# Side-chain swaps in a nanobody against a Mycoplasma DUF1934 protein

The target was a DUF1934 domain-containing protein from Mycoplasma.

Target sequence: MQLEFKSIVLSNGNEFITQYTSSYTEDTEDEYIVLKFQDNKNKLQTIKISQNKVFIQDDLQLFELQYKKYCLIHYLVQNNHINFYTYLKQLLIDRNEIKIQYDLVDNLTNKTILASVEVNIKTN

The site lay mostly on the target's strands and extended into nearby loops. The binder was a 116-residue nanobody that met it with all three complementarity-determining regions (CDRs).

Starting nanobody: QVQLVESGGGLVRTGGSLRLSCAASGSGIGIFSAKWYRQAPGLQREWIATIIKSETPTYASSVEGRFTGSRENEETVYLYLNNLEPEDTAVYYCEVIVIPFFEHYWGQGTQVTVSS

The predicted pose of the binder on its target:
């Protein structure tokens, strides 16, 4: 089984587009659809999707997304602790298509957007 | 591809000032956090300043009050070195985390030499 992955990341007025096709597995864990696949750099990606929550996991990083809520993300890289927030703006789940739109947000005081992300996943 | 360029080092007399620069290049790339370190000959690398987007900079006690970190724009941070002393002689490095992908980079270093 193959999926088509496309992401568009908007940051500082520029777009970063990642698009590829990959073999995938699909499982169910409670209310979540669980997709596992390798990205275009052969890194394992796990995406867990419910009606109002998404978890995106790669090797070192877990992003929690909740519909219309700010989620605190703790991120450790090379002994650097950083914090930022995610904000899930749209989650559309269709038979063979999933669309996820979210922002990465610096802090809750001024809510500066670090990047805006759109992910589209098509299965067949 | 991100390239990180440090500059602004040089030779100054005691009491002098320098401005170090750390610039990340790449379309749509921005510095989320920058840390400044220095390494004097025969010593271990020492953290001296942290500049995080939307946060007040922090400093090691050895340089607080004399060094000031600032952000020029999304791609460039500065470290102002004031009232320099011979003990400040070192190679100064910046370490950054860039957005949107939170990638980590080190600069190659810039030499600061403070003469008596």
């Amino acid at each position: 089984m193959q999926l088509e992955f496309k992401s568009i990341v908007l940051s500082n007025g520029n777009e970063f587009i990642t698009q590829y096709t990959s073999s995938y597995t699909e499982d169910t864990e409670d209310e979540y659809i669980v997709l596992k696949f390798q990205d275009n750099k052969n890194k394992l990606q796990t995406i867990k999707i419910s009606q109002n929550k998404v978890f995106i996991q790669d090797d070192l990083q877990l992003f929690e997304l909740q519909y219309k809520k700010y989620c605190l993300i703790h991120y450790l890289v090379q002994n650097n602790h950083i914090n930022f927030y995610t904000y899930l703006k749209q989650l559309l789940i269709d038979r063979n298509e999933i669309k996820i739109q979210y922002d990465l947000v610096d802090n809750l005081t001024n809510k500066t957007i670090l990047a805006s992300v759109e992910v589209n996943i098509k299965t067949n | 591809q991100v390239q990180l360029v440090e500059s602004g080092g040089g030779l100054v007399r005691t009491g002098g000032s320098l401005r170090l620069s750390c610039a990340a290049s790449g379309s749509g790339i921005g510095i989320f956090s920058a840390k400044w370190y220095r390494q004097a000959p025969g010593l271990q690398r020492e953290w001296i300043a942290t500049i995080i987007k939307s946060e007040t900079p922090t400093y090691a006690s050895s340089v607080e009050g004399r060094f000031t970190g600032s952000r020029e724009n999304e791609e460039t941070v500065y470290l102002y070195l004031n009232n320099l002393e011979p003990e400040d002689t070192a190679v100064y490095y910046c370490e950054v985390i860039v957005i949107p992908f939170f990638e980590h980079y080190w600069g190659q270093g810039t030499q600061v030499t403070v003469s008596s």

Residues are numbered sequentially along each chain, not by an antibody scheme. Structures and outcomes alike came from computation, so every effect on binding is a prediction.

The target offered one hydrophobic patch at Tyr75, Val77, Ile82, Phe84, Leu104 and Leu114, and another at Val9 and Phe16. The nanobody covered the first with Phe32, Ile97, Ile99 and Phe102, and the second with Pro100 and Phe101. It also formed hydrogen bonds to the target's Ser11, Asn14, Asn80 and Asp106.

A script chose the swaps, all in the nanobody. Each candidate was built from and compared with the template, meaning the best design so far.

## Ser33 to Met

Swapping Ser33 to Met was predicted to weaken binding. This CDR1 serine had only grazed the target's Ile82, whereas methionine lay against Tyr75, Ile82 and Phe84, with the nanobody in a different pose. Those residues had been partners of the nanobody's Phe102, so the longer side chain may have competed for an occupied surface. The starting design remained the template.

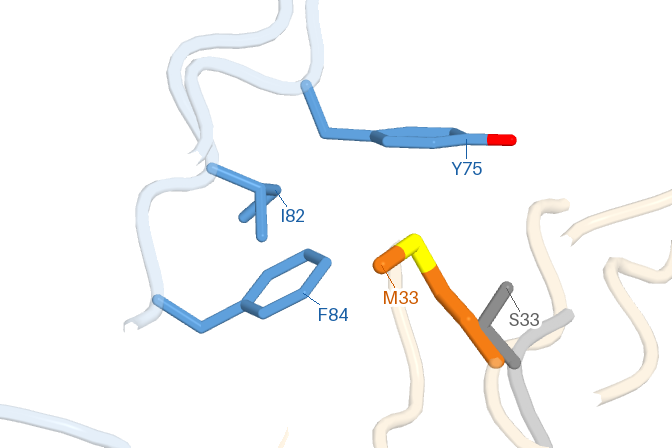
Ser33 (gray) to Met (orange) beside target Tyr75, Ile82 and Phe84 (blue), with the old binder laid onto the new pose. Dashes in these pictures mark polar contacts in a single prediction; the text follows the consensus of the predictions, so the two can differ.

## Phe102 to Tyr

The swap of Phe102 to Tyr was strongly disfavored by the calculation and was dropped. In CDR3, phenylalanine had nestled among the target's Tyr75, Ile82, Phe84 and Leu104, but the candidate could not be placed reliably. Tyrosine adds only a hydroxyl, which suggests that this hydrophobic patch had no room for it or no partner to replace the water it would shed.

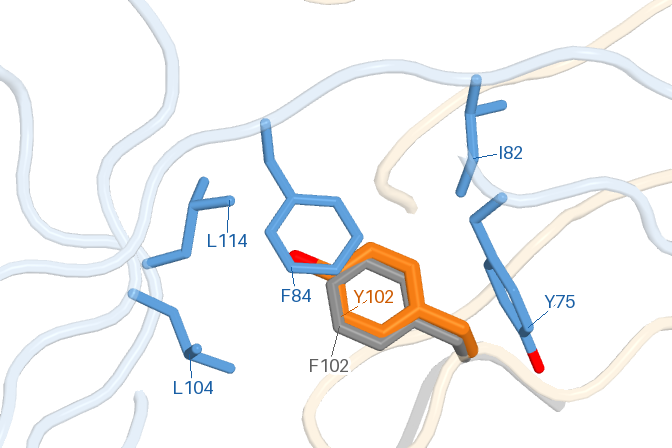
Phe102 to Tyr, overlaid on the earlier pose, with target Tyr75, Ile82, Phe84 and Leu104.

## Phe32 to Arg, Glu95 to Ser, Phe102 to Ile

A candidate combining Phe32 to Arg, Glu95 to Ser and Phe102 to Ile greatly underperformed in silico and was discarded. Both phenylalanines had rested on the target's Ile82, and the glutamate had hydrogen-bonded to its Asn80. No dependable binding arrangement emerged. Losing aromatic surface and bringing a charge to a hydrophobic patch were plausible costs, but could not be separated.

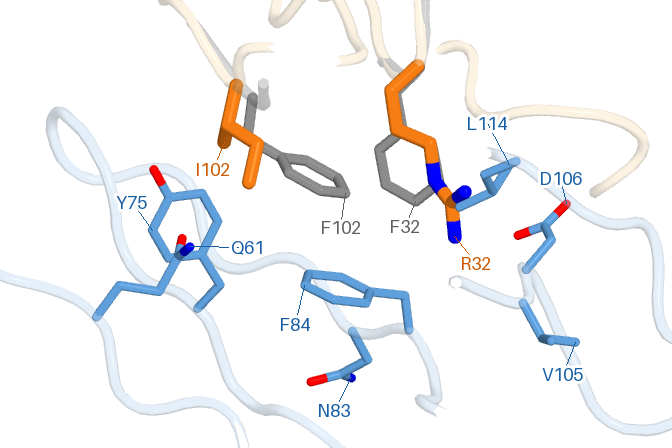
Phe102 to Ile and Phe32 to Arg, overlaid on the earlier pose, with target Tyr75, Phe84 and Leu114.

## Glu95 to Leu, Ile97 to Val, His104 to Glu

With Glu95 to Leu, Ile97 to Val and His104 to Glu, all in CDR3, the modelled interaction was essentially unchanged. Leucine gave up the hydrogen bond to target Asn80, and valine still touched Asn80 but no longer reached Val77 or Ile82. Where histidine had leaned on target Gln78, glutamate contacted Val77 through Asn79 and hydrogen-bonded to Asn79 and Asn80. Gains may have offset losses, and the template was retained.

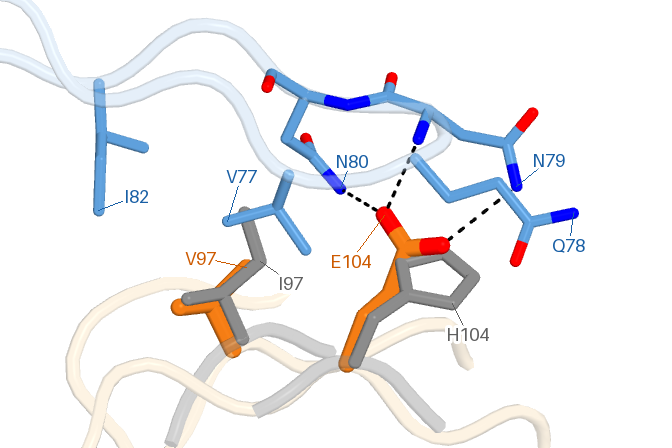
His104 to Glu and Ile97 to Val beside target Val77, Gln78, Asn79, Asn80 and Ile82.

## Lys35 to Tyr, Lys53 to Arg, Ser54 to Gly

Together, Lys35 to Tyr, Lys53 to Arg and Ser54 to Gly were predicted to strengthen binding, and this candidate became the template. In CDR1, tyrosine lay against target Asn80, to which lysine had hydrogen-bonded, while the nanobody's Ile97 lost touch with that residue. In CDR2, arginine kept the contact with target Leu114. Glycine gave up a hydrogen bond to target Asp106 and only brushed Asn107 and Asn110.

An aromatic ring can cover an amide more broadly than a flexible lysine can, which may have helped, although this candidate alone could not apportion credit.

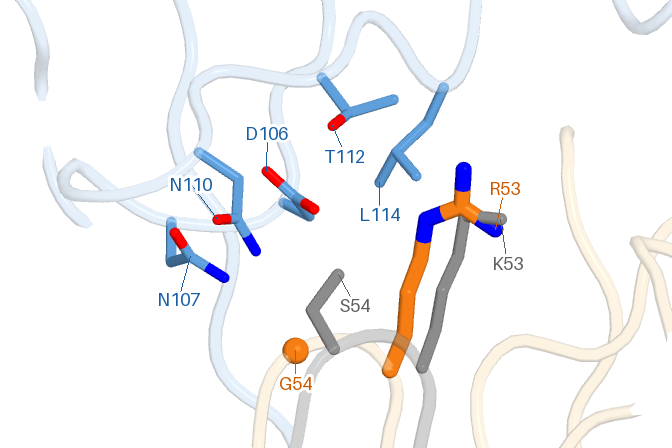
Lys53 to Arg and Ser54 to Gly beside target Asp106, Asn107, Asn110 and Leu114.

## Ser27 to Thr, Ile97 to Arg, Phe101 to Tyr

After Ser27 to Thr, Ile97 to Arg and Phe101 to Tyr, the modelled interaction got much weaker, so the template stood. Serine had skimmed the target's Asn14 and Phe16, isoleucine had covered its Val77 and Ile82, and phenylalanine its Val9 and Phe16. The candidate's position was too uncertain to read contacts from. Added polarity at both hydrophobic patches was a possible cause.

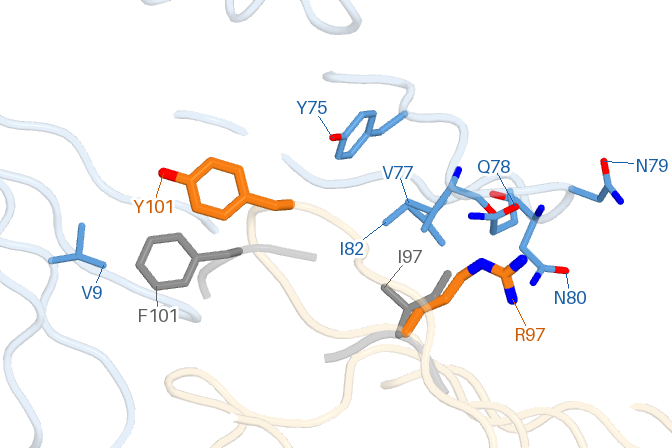
Phe101 to Tyr and Ile97 to Arg, overlaid on the earlier pose, with target Val9, Val77 and Ile82.

## Tyr35 to Lys, Gly54 to Ser, Ile99 to Pro

The swaps Tyr35 to Lys, Gly54 to Ser and Ile99 to Pro were heavily disfavored by the calculation and were not kept. The first two restored starting residues, while the third replaced an isoleucine that had touched target Leu114. No convincing complex resulted. Proline restricts the backbone and may have distorted CDR3, but the tyrosine against target Asn80 was removed at the same time.

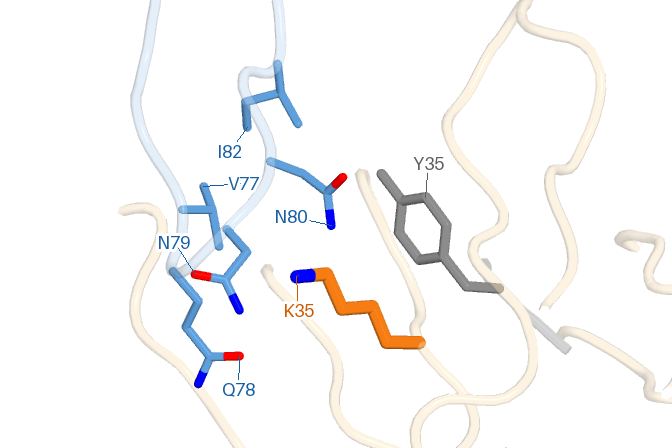
Tyr35 to Lys with target Val77, Gln78, Asn79, Asn80 and Ile82.

## Ile29 to Phe, Arg53 to Glu, Glu95 to Asp

Carrying Ile29 to Phe, Arg53 to Glu and Glu95 to Asp, this candidate underperformed in silico and was set aside. It adopted a different pose. Position 29 traded a backbone hydrogen bond with target Asn12 for contact with Lys41, position 53 moved from target Leu114 to Asn14 and Phe16, and position 95 moved from target Asn80 to Val77 and Gln78. These new partners probably reflected the repositioning more than any improved local fit.

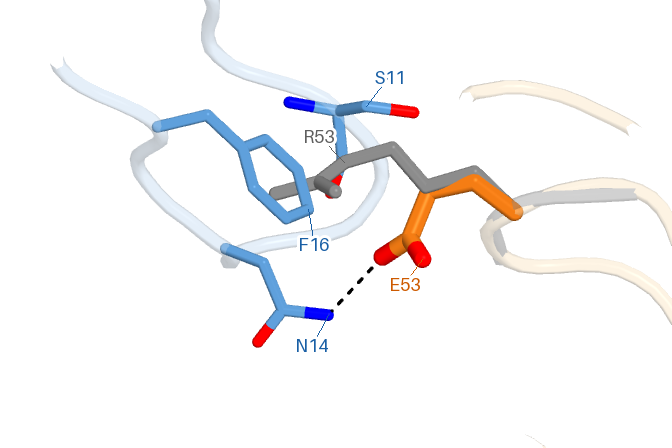
Arg53 to Glu with target Ser11, Asn14 and Phe16, the old binder laid onto the new pose.

## Gly28 to Lys, Ser33 to Leu, Ile97 to Asp

Combining Gly28 to Lys, Ser33 to Leu and Ile97 to Asp was predicted to weaken binding greatly, leaving the template in place. The glycine had made a backbone hydrogen bond with target Ser11, the serine had sat by target Ile82, and the isoleucine had covered Val77 and Ile82. The candidate had no trustworthy placement. Crowding in CDR1 or a carboxylate against hydrophobic side chains could have been responsible.

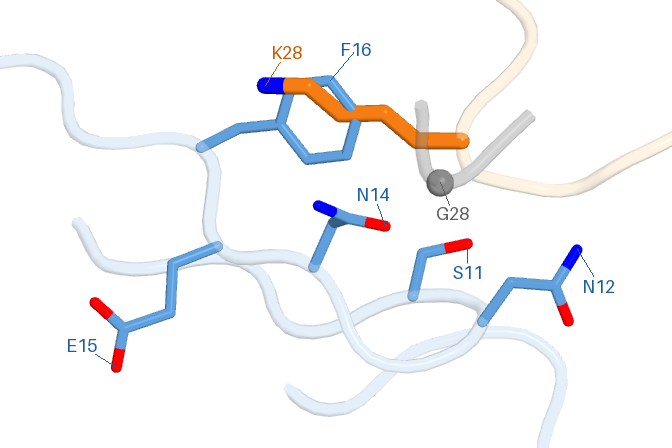
Gly28 to Lys, overlaid on the earlier pose, with target Ser11, Asn12, Asn14 and Phe16.

## Ser33 to Gly

With Ser33 to Gly, the modelled interaction got weaker, and serine stayed. The faint contact with target Ile82 disappeared, as did the backbone hydrogen bond between the nanobody's Gly28 and target Ser11. This loss further along CDR1 suggests that serine helped hold the loop's shape despite offering little surface to the target.

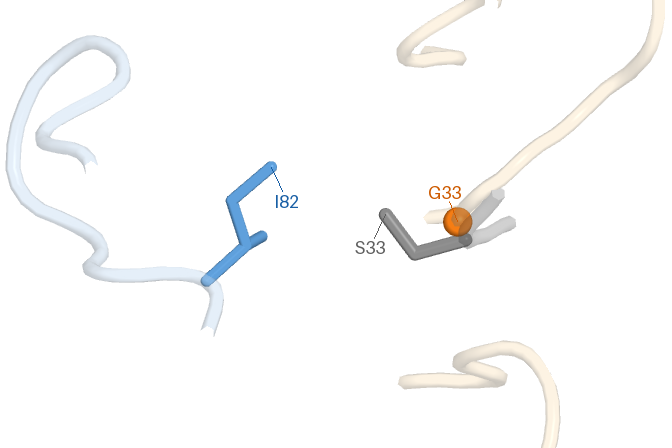
Ser33 to Gly beside target Ile82.

## Tyr35 to Val, Ile97 to Leu, Phe101 to Pro

The candidate with Tyr35 to Val, Ile97 to Leu and Phe101 to Pro underperformed in silico by a wide margin and was dropped. On the target, tyrosine had covered Asn80, isoleucine Val77 and Ile82, and phenylalanine Val9 and Phe16. The new pose was unresolved. All the replacements were nonpolar, so hydrophobicity seemed insufficient without suitable size and shape.

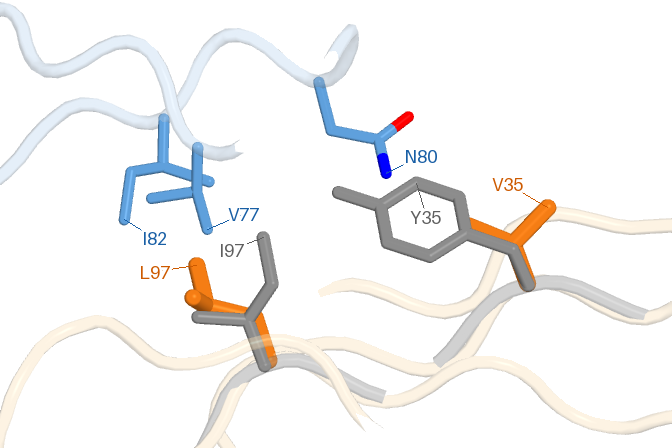
Ile97 to Leu and Tyr35 to Val, overlaid on the earlier pose, with target Val77, Asn80 and Ile82.

## Ile29 to Val, Gly30 to Asn, Phe101 to Tyr

As a group, Ile29 to Val, Gly30 to Asn and Phe101 to Tyr were strongly disfavored by the calculation, and none was retained. Isoleucine had formed a backbone hydrogen bond with target Asn12, glycine had lacked a consistent partner, and phenylalanine had rested on target Val9 and Phe16. Like the earlier candidate containing Tyr101, this one could not be positioned reliably. That cast suspicion on the hydroxyl, although altered CDR1 geometry was also possible.

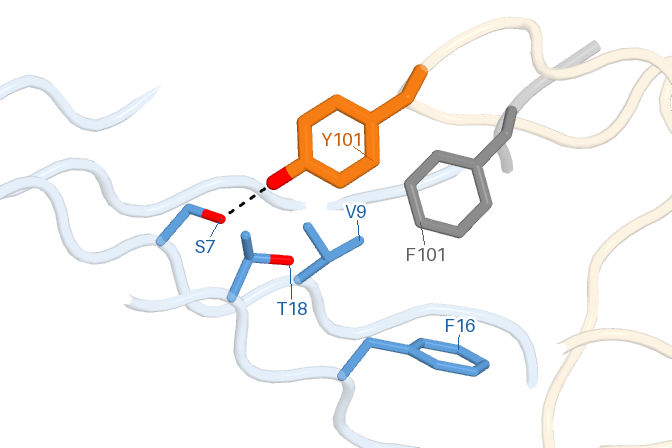
Phe101 to Tyr with target Ser7, Val9, Phe16 and Thr18.

## His104 to Asn

A candidate with only His104 to Asn outperformed the template in silico and replaced it. Histidine, near the end of CDR3, had touched the target's Val77 and Gln78, while asparagine touched only Gln78. A small neutral amide may have suited this polar edge, but the contacts themselves did not explain the gain.

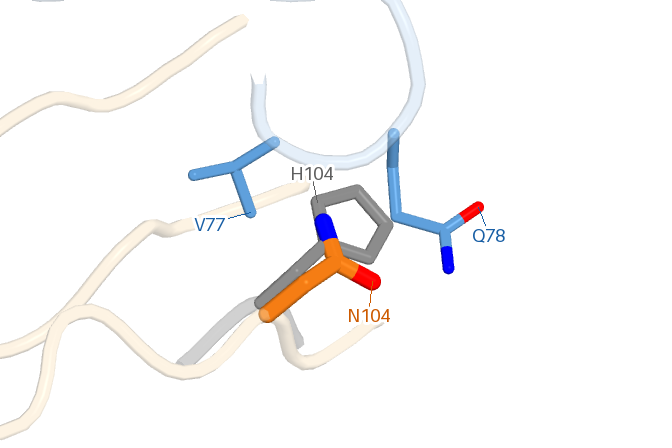
His104 to Asn beside target Val77 and Gln78.

## Ser27 to Asn, Gly28 to Asn, Tyr35 to Phe

The CDR1 swaps Ser27 to Asn, Gly28 to Asn and Tyr35 to Phe were predicted to weaken binding and were not adopted. Position 27 lost its hydrogen bond to target Asn14, and position 28 left target Ser11 to bond with Asn14 instead. Phenylalanine still met target Asn80, and the nanobody's Asn104 gained a hydrogen bond to target Gln78. The new bonds apparently did not compensate for the other changes.

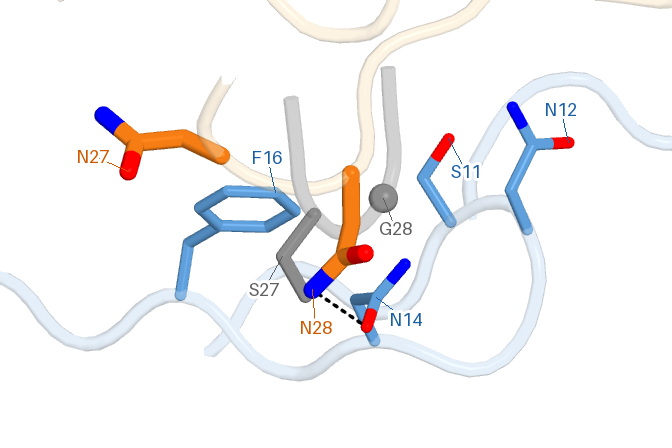
Gly28 to Asn and Ser27 to Asn with target Ser11, Asn12, Asn14 and Phe16.

## Tyr35 to Lys

On swapping Tyr35 to Lys alone, the modelled interaction got weaker, so tyrosine stayed. Lysine touched target Asn80, as tyrosine had, and added a hydrogen bond to it, while the nanobody's Ile97 regained contact there. This isolated reversal supported a role for tyrosine in the earlier gain, perhaps because lysine pays more to shed water and hold still.

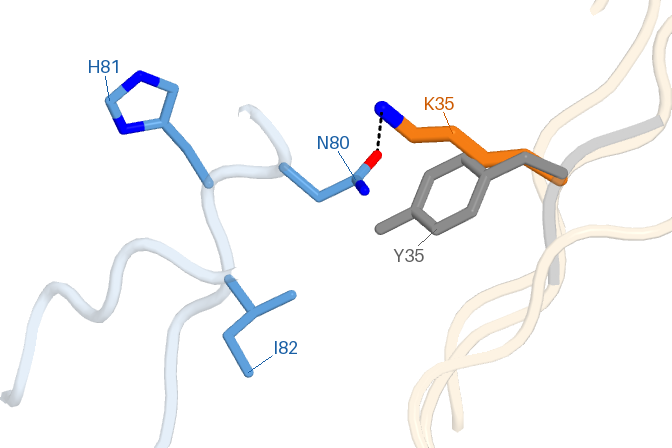
Tyr35 to Lys beside target Asn80, His81 and Ile82.

## Gly28 to Lys, Ile29 to Leu, Asn104 to His

With Gly28 to Lys, Ile29 to Leu and Asn104 to His, the candidate greatly underperformed in silico and was discarded. Backbone bonding at position 28 moved from target Ser11 to Asn12 and Asn14, and position 29 left target Asn12 to lean on Phe16. The nanobody's Ser27 lost its bond to target Asn14, while its Glu74 came against target Asn12. Histidine again touched target Val77 and Gln78. Undoing the favored asparagine probably contributed, alongside the rearranged CDR1.

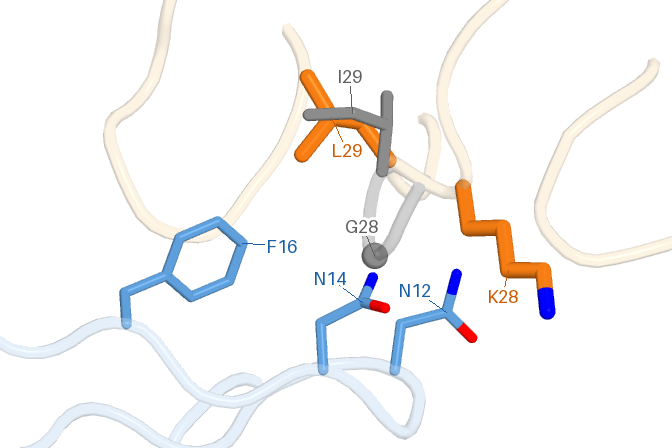
Gly28 to Lys and Ile29 to Leu with target Asn12, Asn14 and Phe16, the old binder laid onto the new pose.

## Tyr35 to Phe

By itself, Tyr35 to Phe was disfavored by the calculation, and the template held. Either ring lay against target Asn80, and the nanobody's Asn104 picked up contact with target Val77. The tyrosine hydroxyl therefore seemed useful, though the contacts showed no hydrogen bond from it to the target that would explain why.

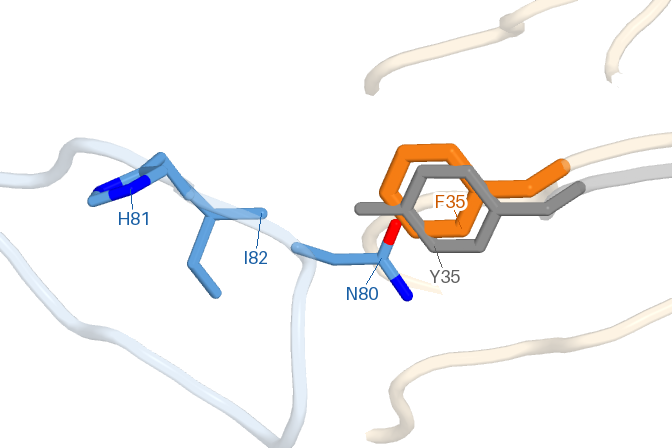
Tyr35 to Phe beside target Asn80, His81 and Ile82.

## Gly30 to Ser, Phe32 to Ile, Tyr35 to Ile

Introducing Gly30 to Ser, Phe32 to Ile and Tyr35 to Ile was predicted to weaken binding sharply, and the swaps were dropped. The pose shifted: position 30 lost its glancing contact with target Asn12, position 32 kept target Ile82 and Phe84 but lost Leu114, and position 35 moved from target Asn80 to Gln78. The nanobody's Thr50 and Ile52 gained contacts, but its Ile29, Arg53 and Glu95 parted from target Asn12, Leu114 and Asn80, respectively. The two rings may have helped keep the interface aligned.

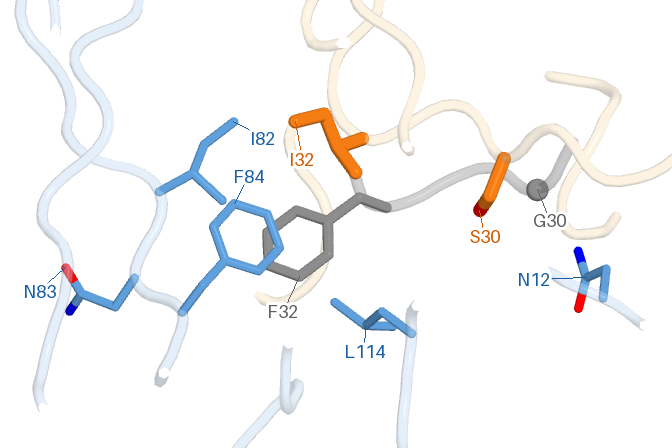
Phe32 to Ile and Gly30 to Ser with target Asn12, Ile82, Phe84 and Leu114.

## Ser33 to Met

Made on the current template, Ser33 to Met left the modelled interaction much weaker and was not kept. Methionine pressed against target Ile82, which serine had only brushed, but the nanobody's Gly28 lost its backbone hydrogen bond with target Ser11. Glycine at position 33 had cost the same bond, suggesting that both adding and removing bulk disturbed CDR1.

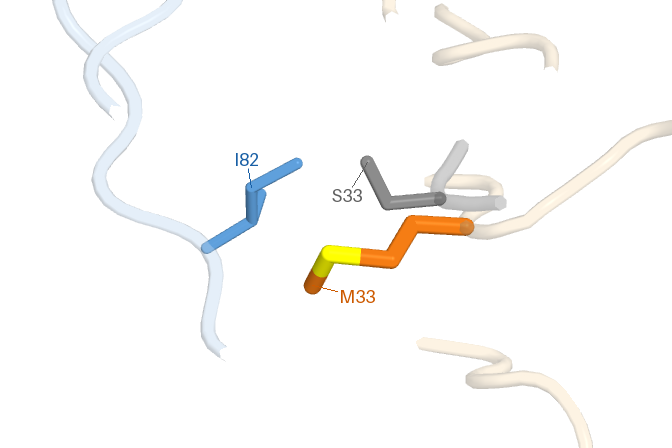
Ser33 to Met beside target Ile82.

## The resulting design

The best design overall carried Lys35 to Tyr, Lys53 to Arg, Ser54 to Gly and His104 to Asn. It far outperformed the starting nanobody in silico, although its interface was predicted with only moderate confidence. In the final model, its Arg53 also formed a salt bridge with target Asp106.

Final nanobody: QVQLVESGGGLVRTGGSLRLSCAASGSGIGIFSAYWYRQAPGLQREWIATIIRGETPTYASSVEGRFTGSRENEETVYLYLNNLEPEDTAVYYCEVIVIPFFENYWGQGTQVTVSS

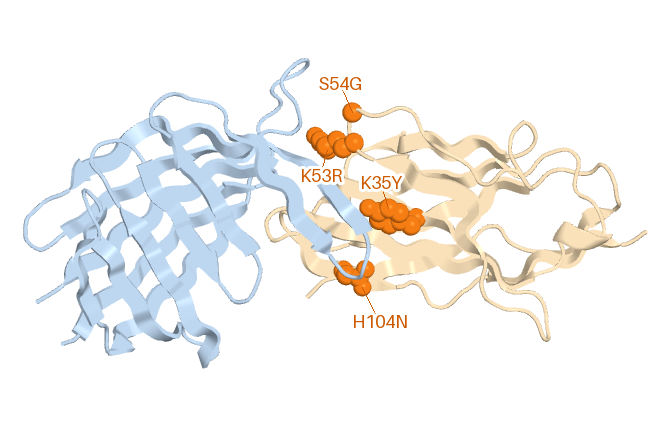
The whole final complex, with the target pale blue, the nanobody pale orange and side chains that differ from the start as orange spheres.

## What this target wants from a binder

The predictions favor a closely fitted hydrophobic core. The clearest case is the binder's Phe102 against target Tyr75, Ile82, Phe84 and Leu104, where even an added hydroxyl was strongly disfavored. The binder's Phe32, Ile97 and Ile99 extend that core, while its Pro100 and Phe101 cover target Val9 and Phe16. Support for these positions is less direct, since Pro100 was never swapped and the others changed only in combinations.

At the polar rim, the calculations prefer Tyr35 over lysine or phenylalanine against target Asn80, and Asn104 over histidine beside target Gln78. The binder's Arg53 plausibly suits target Asp106 and Leu114, but neither it nor Gly54 was tested alone. Its Glu95 hydrogen-bonds to target Asn80, a role that Glu104 appeared able to take over in one combination.

In CDR1, the models favor keeping Ser33 and the hydrogen bonds from Ser27, Gly28 and Ile29 to target Asn14, Ser11 and Asn12, respectively. They argue against resizing position 33 and, more tentatively, against charges in the core, new prolines in CDR3 and smaller replacements for the aromatic rings. Added contacts alone were a poor guide to predicted binding, especially when they came with a changed pose.